Client: My target is N-(5'-phosphoribosyl)anthranilate isomerase from Debaryomycetaceae: MKIVKICGIKTVDAATVAIDNGANLLGCILVPNRARTIDHEVAKEIAQLVKRERKPIKLTATTPTEHFEQVSQWIIENGPFLVGVFRNQPKEEVFRIARELGLDFIQLHGLEDKLLFVNDEFGIIPRYVVPDEIDLLKQQSESLMQCVSLPLLDSEAGGEGKLIDWSYIEKLPTRAILAGGLTPENIPVFDNILGYDVSGGVETNGIKDSSKIINFINRGHHQSS

My starting nanobody is: EVQLVESGGGLVQPGGSLRLSCAASGFPVSYAGMSWVRQAPGKGLEWIGRIGVDGDTNYNPSLESLVTISRDNSKNTLYLQMNSLRAEDTATYYCARHYLFTRDPGLEGLDYWGQGTTVTVSS

Predicted complex (target, then binder):
């Protein structure tokens, strides 16, 4: 089974559809003043819906690939989890918001030094733009083993629009979640991809579409082994 | 094999200072959240504070002004500095390693413990 992340959730209703249909991660945009930015009170309500009993994790992997596979499996077994998406915000602000809202994971979607966010309270999802940041993913992967972490690959278009050139996916130095332009109809099959992230690809007229969410979850979970 | 060995305990006068050490082996001390915990005679465990993988520290509010936690990665060693010691600080002091992904920095999620070192504050 592979991870399915539904991102850009703004309403309790959309979160409920994703949870009820087996999404492993729910993403909420906490970058200020964006079309998909979630109201903090709504994010708190979603946090109440997400199972919040945390089971401790003991990280035992000796390679980055083994580590990301271990974290991925742990998310599948213990989720769903709530992810806050941040971009170029100070570490102290990010952690304050994460605690206040009840987040489980912090997604780092900008040009931040991802290693500054290594911590033992939250999981982190550092974003890497393909192909330009594949070498940076390789460089940072061993240090990411210090915490609950799962890399996310994205296109230049800022996490929306265009598919990654999949020839670069064959050459990945490790394991990651795939994002960028995904829809229920275009989910690729790669052994080195641990899961799939979608935002606009499950919307109709800018609003989360329940049937597209359900279809994406079902297809994302049932990728061939 | 993960091991934690505390040292530096002993007899100290009231108002004195003491630095305890915790030598870690089997893992880099910077790869885990680490706590200091104490147990006074006949009392339960009391969490003192922790240092996270990122180097940030959190302390029991009742002890915050009296203690400092640090680590030396080159020696793979965790430290507890205690100042202005009082008779009620007499206890066995333990270092312990955290699991990750915990909301409570206190006693929960501690998976490996040292054997402890005893501090006696007496005139």
């Amino acid at each position: 089974m592979k991870i399915v992340k539904i991102c850009g959730i703004k309403t309790v209703d959309a979160a409920t559809v994703a949870i009820d249909n087996g999404a492993n991660l729910l993403g909420c945009i906490l970058v200020p003043n964006r079309a998909r930015t979630i109201d903090h009170e709504v994010a708190k309500e979603i946090a109440q819906l997400v199972k919040r009993e945390r089971k401790p994790i003991k990280l035992t992997a000796t390679t980055p690939t083994e580590h990301f596979e271990q974290v991925s499996q742990w998310i599948i077994e213990n989720g769903p989890f709530l992810v806050g998406v941040f971009r170029n915000q100070p570490k102290e602000e990010v952690f304050r918001i994460a605690r206040e809202l009840g987040l489980d994971f912090i997604q780092l979607h900008g040009l931040e030094d991802k290693l500054l966010f290594v911590n033992d309270e939250f999981g982190i999802i550092p974003r890497y733009v393909v192909p330009d940041e594949i070498d940076l993913l390789k460089q940072q992967s061993e240090s990411l083993m210090q915490c609950v972490s799962l890399p996310l690959l994205d296109s230049e278009a800022g996490g929306e629009g265009k598919l990654i050139d999949w020839s670069y996916i064959e050459k990945l130095p490790t394991r990651a979640i795939l994002a960028g332009g995904l829809t229920p109809e275009n989910i690729p099959v790669f052994d080195n991809i641990l899961g799939y992230d979608v935002s606009g690809g499950v919307e109709t007229n800018g609003i989360k579409d329940s049937s597209k969410i359900i279809n994406f979850i079902n297809r994302g979970h049932h990728q061939s082994s | 094999e993960v091991q934690l060995v505390e040292s530096g305990g002993g007899l100290v006068q009231p108002g004195g200072s003491l630095r305890l050490s915790c030598a870690a082996s089997g893992f880099p001390v910077s790869y885990a959240g680490m706590s200091w915990v104490r147990q006074a005679p006949g009392k339960g465990l009391e969490w003192i504070g922790r240092i996270g993988v990122d180097g940030d520290t959190n302390y029991n509010p009742s002890l915050e002004s009296l203690v400092t936690i640090s680590r030396d990665n080159s020696k793979n060693t965790l430290y507890l500095q205690m100042n202005s010691l009082r008779a009620e600080d007499t206890a066995t002091y333990y270092c312990a390693r955290h699991y990750l992904f915990t909301r409570d920095p206190g006693l929960e999620g501690l998976d490996y413990w040292g054997q402890g070192t005893t501090v006696t504050v007496s005139s």

How does it sit?

Consultant: All structures and binding effects here are computed estimates, untested by experiment. Numbering is sequential along each chain.

In the binder's CDR3, F101 nestles among target residues including W74, F81, F105, F122 and V148, while R103 pairs with target D104. In CDR2, R50 and D54 form salt bridges with target D120 and K91, respectively. CDR1 meets target Q146.

Client: Take G33S, D54G and F101R. G33 grazes target D120, D54 pairs with target K91, and F101 fills the aromatic pocket. How does this variant fare against the start?

Consultant: Far worse in the predictions, with no reliable pose. Burying a charge in that pocket is a plausible cause, though the substitutions aren't separated. The start remains our baseline.

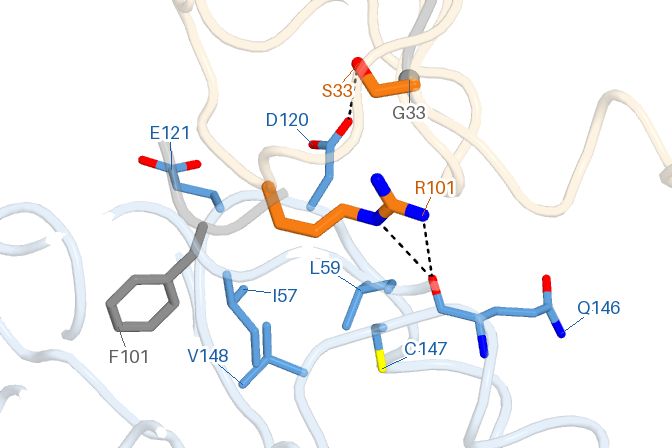
F101R and G33S near target L59, D120 and V148, with old side chains gray, new ones orange and target residues blue. These views use one predicted model apiece and draw its polar contacts as dashes; the text goes by what most predictions agree on, which may be fewer bonds.

Client: What happens to binding with P28T, V53S and L110N? Only V53 has steady contacts, against target V118, N119 and D120.

Consultant: Predicted binding improves, making this the baseline. T28 hydrogen-bonds to target Q146, and S53 to the side chain and backbone of target D120. Binder D54 switches from target K91 to R99. The new hydroxyls probably suit this polar surface.

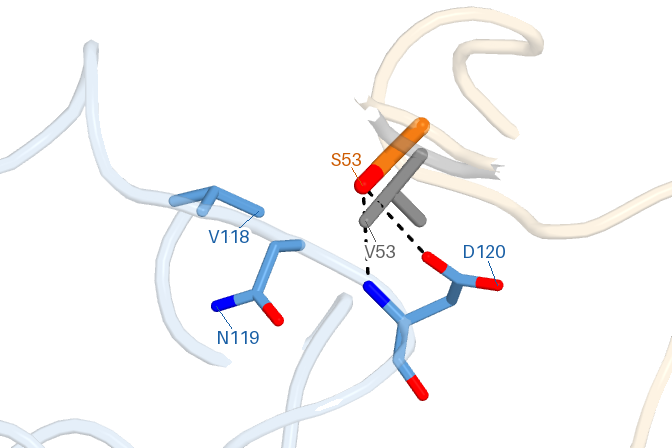
V53S beside target V118, N119 and D120, with the old binder overlaid on the new pose.

Client: Y31 rests against target V118 and Q146, and R50 pairs with target D120. Does Y31W with R50E enhance binding?

Consultant: No, predicted binding falls sharply, and no convincing pose emerges. Glutamate may repel target D120, and tryptophan may be too bulky.

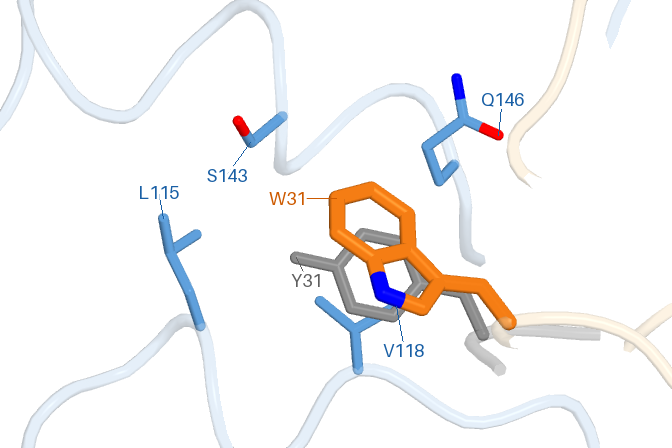
Y31W among target L115, V118, S143 and Q146.

Client: Is T28P, S53I and N110L an improvement? T28 and S53 hydrogen-bond to target Q146 and D120, while N110 has no steady partner.

Consultant: No, it's a predicted step backward. P28 loses target Q146. I53 lies against target V118, N119 and D120 and keeps a backbone hydrogen bond, but its side chain can form none. This near-reversal again suggests that one or both hydroxyls help.

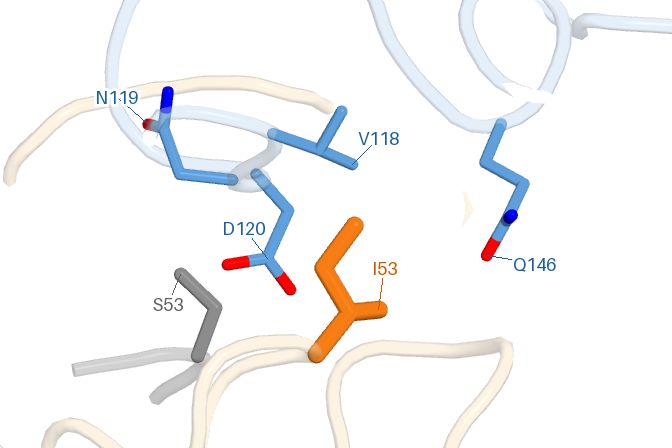
S53I with target V118, N119, D120 and Q146.

Client: I only have budget for variants that improve binding. Does Y31L, R50H and R103D qualify? In this baseline, Y31 touches target V118 and Q146, R50 target D120, and R103 target E121.

Consultant: It doesn't; modelled binding drops steeply, leaving no trustworthy pose. Removing arginines and adding an acid beside an acidic target loop may be responsible.

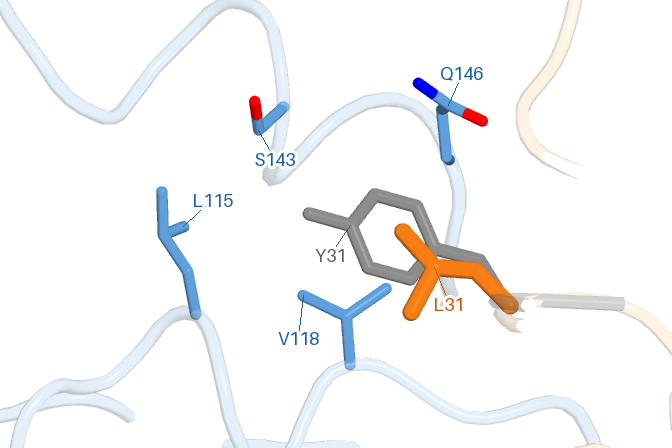
Y31L overlaid on the earlier pose, near target V118 and Q146.

Client: Y99 lies against target P56 and K58, and T102 brushes target D120 and E121. Tighter or looser after Y99K and T102I?

Consultant: Tighter, by prediction, so both join the baseline. K99 touches target P56 and I57, and I102 also meets P56. Binder L100 gains a backbone hydrogen bond with target I57, and binder D111 reaches target K58. A closer fit along this loop likely helps.

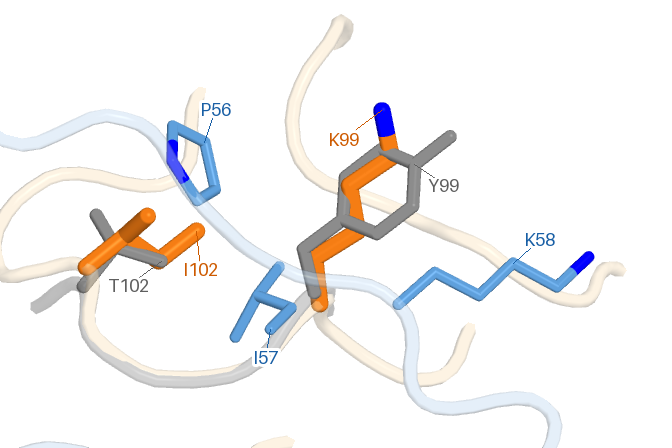
Y99K and T102I beside target P56, I57 and K58.

Client: How does V29F, G52S and H98R fare? V29 has no steady contact, while G52 and H98 only skim target D120.

Consultant: It's predicted to fare better and becomes the baseline. S52 hydrogen-bonds to target R99, which binder D56 now touches. Binder R50 moves from target D120 to E121, and binder Y31 gains a backbone bond with target D120, though binder T28 and G33 lose their backbone bonds. The reorganized polar network may explain the gain. F29 and R98 lack steady contacts, so their contribution is unclear.

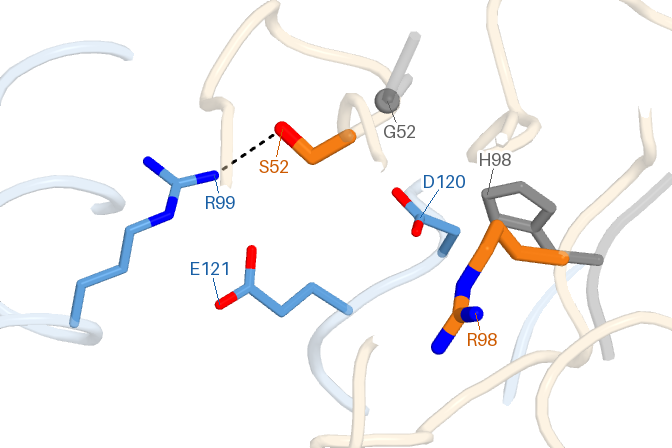
G52S and H98R with target R99, D120 and E121.

Client: Does Y31F, S53E and K99R enhance binding? Y31 contacts target V118, D120 and Q146, S53 bonds to target D120, and K99 touches target P56.

Consultant: No, expected binding is greatly reduced, with no dependable pose. My main suspect is glutamate replacing a hydrogen-bond donor beside the negative target D120, but nothing isolates it.

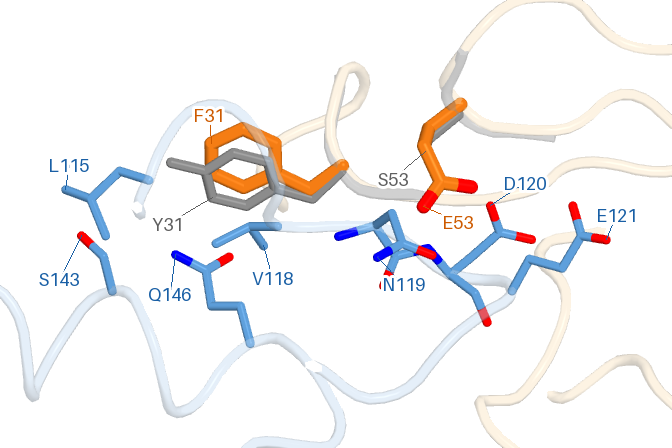
Y31F and S53E overlaid on the earlier pose, near target V118, D120 and Q146.

Client: R50 pairs with target E121, L100 leans on target D120 and C147, and F101 occupies the pocket. Is R50K, L100H and F101E an improvement?

Consultant: No, it's a large predicted step backward, and the binder can't be placed with confidence. As with F101R, a charge probably suits the hydrophobic pocket poorly.

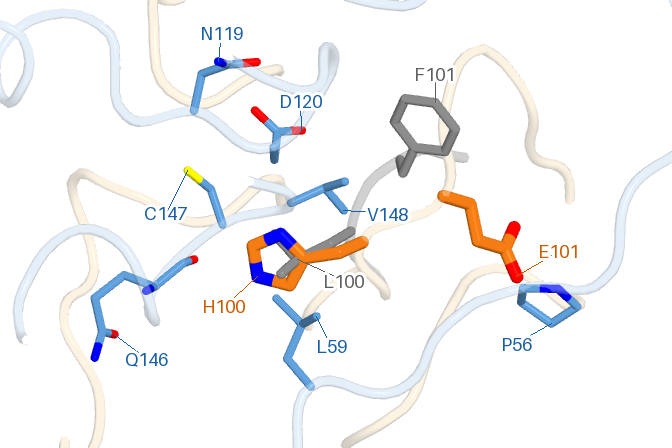
F101E and L100H near target L59, D120, C147 and V148.

Client: Does F101Y with R103Q qualify for my budget? F101 reaches target F105, G123 and V148 in the pocket, while R103 touches target R54 and pairs with target D104.

Consultant: It doesn't; predicted binding goes down. Y101 hydrogen-bonds to target D104 but loses target F105, G123 and V148. Q103 still touches target R54, but the salt bridge is gone. The new bond apparently can't repay those losses.

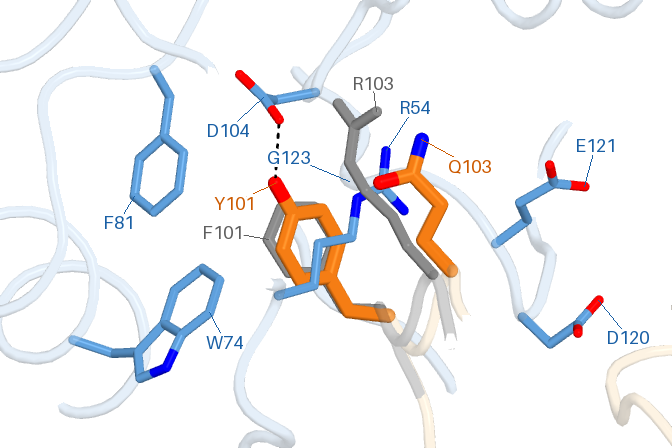
F101Y and R103Q with target R54, W74, F81 and D104.

Client: Tighter or looser after L100Y, F101W and D104E? L100 touches target D120 and C147, F101 has its pocket and a backbone bond to target D120, and binder D104 has no steady partner.

Consultant: Much looser, as modelled. Y100 adds target L59 and V148, but W101 loses target R54, F81 and that backbone bond. Binder S52 loses target R99, and E104 stays unengaged. The larger rings probably keep CDR3 from seating well.

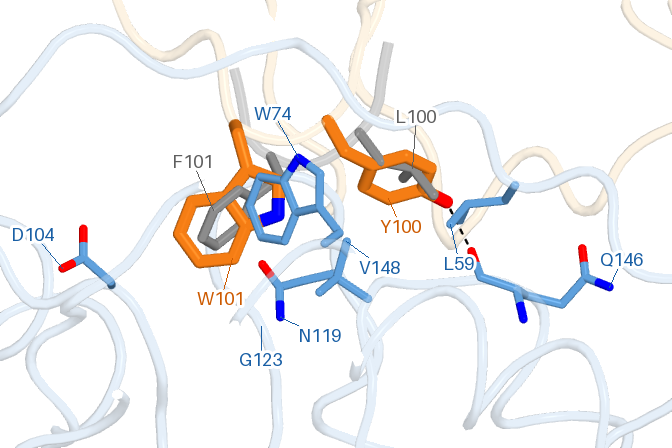
F101W and L100Y among target L59, W74, D104 and V148.

Client: What happens with D54Y, L100V and R103H? D54 touches target F95 and pairs with target R99, L100 meets target D120 and C147, and R103 pairs with target D104.

Consultant: Computed binding gets far weaker, without a credible pose. Giving up salt bridges in both CDR2 and CDR3 could explain it, and valine's shorter reach may contribute.

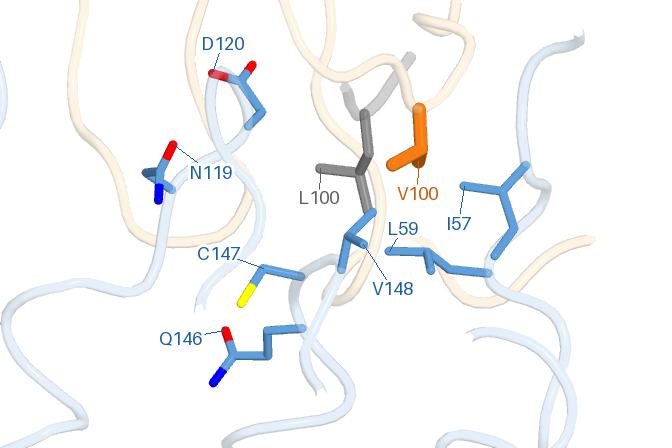
L100V near target L59, D120 and C147.

Client: Does D54F with K99W enhance binding? D54 sits against target F95 and R99, and K99 against target P56.

Consultant: No, it's predicted to reduce binding severely. F54 spreads over target K91, F95, R99 and N119, and W99 over target P56, I57 and K58. Yet target R99 loses its salt bridge to binder position 54 and its contacts with binder S52 and D56. Broader packing seems a poor replacement for that network.

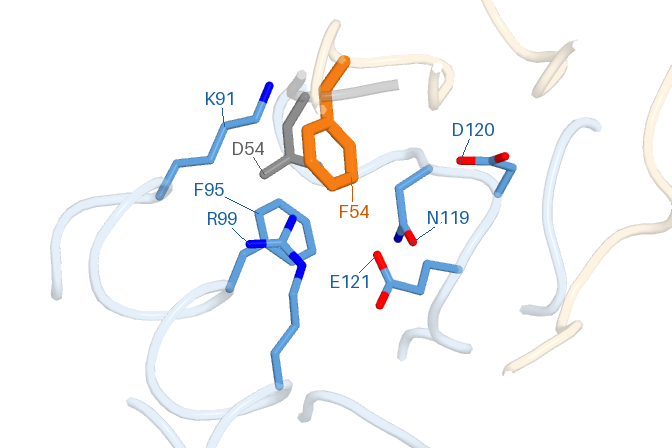
D54F with target K91, F95, R99 and N119.

Client: Is A32L, D54S and R103Y an improvement? A32 grazes target D120, while D54 and R103 pair with target R99 and D104.

Consultant: No, it's a major predicted setback, with the pose left uncertain. Lost charge pairing is again plausible, and leucine may crowd target D120.

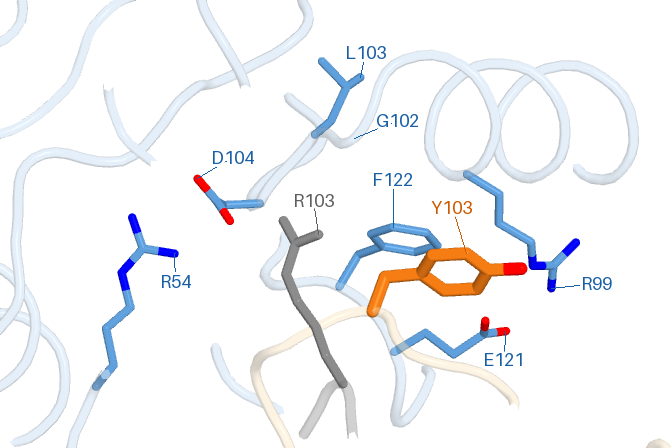
R103Y near target R54, D104 and E121.

Client: Which design comes out best overall?

Consultant: The one carrying P28T, V29F, G52S, V53S, H98R, Y99K, T102I and L110N. It has a confidently modelled interface and is predicted to bind far better than the start: EVQLVESGGGLVQPGGSLRLSCAASGFTFSYAGMSWVRQAPGKGLEWIGRISSDGDTNYNPSLESLVTISRDNSKNTLYLQMNSLRAEDTATYYCARRKLFIRDPGLEGNDYWGQGTTVTVSS

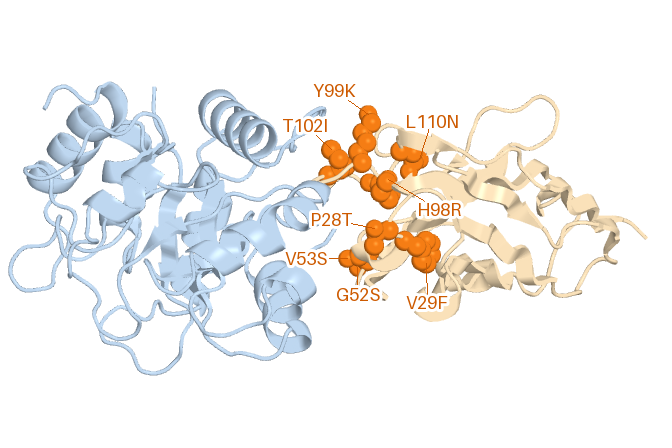
The final complex, with the target pale blue, the binder pale orange and side chains that differ from the start as orange spheres.

Client: So what does this target want from a binder?

Consultant: The predictions favor phenylalanine at binder position 101 in the aromatic pocket, flanked by aliphatic L100 and I102, with K99 alongside target P56. Around that core they favor small hydroxyl side chains: T28 for target Q146, S52 for target R99 and S53 for target D120. They also favor keeping Y31 against target V118 and Q146, and matching charges: R50 to target E121, D54 and D56 to target R99, and R103 to target D104.

They disfavor charge or extra bulk at binder position 101, acids at 50 or 53, and trading salt bridges for aromatic rings. Because every variant combines substitutions, each single-position preference remains an inference.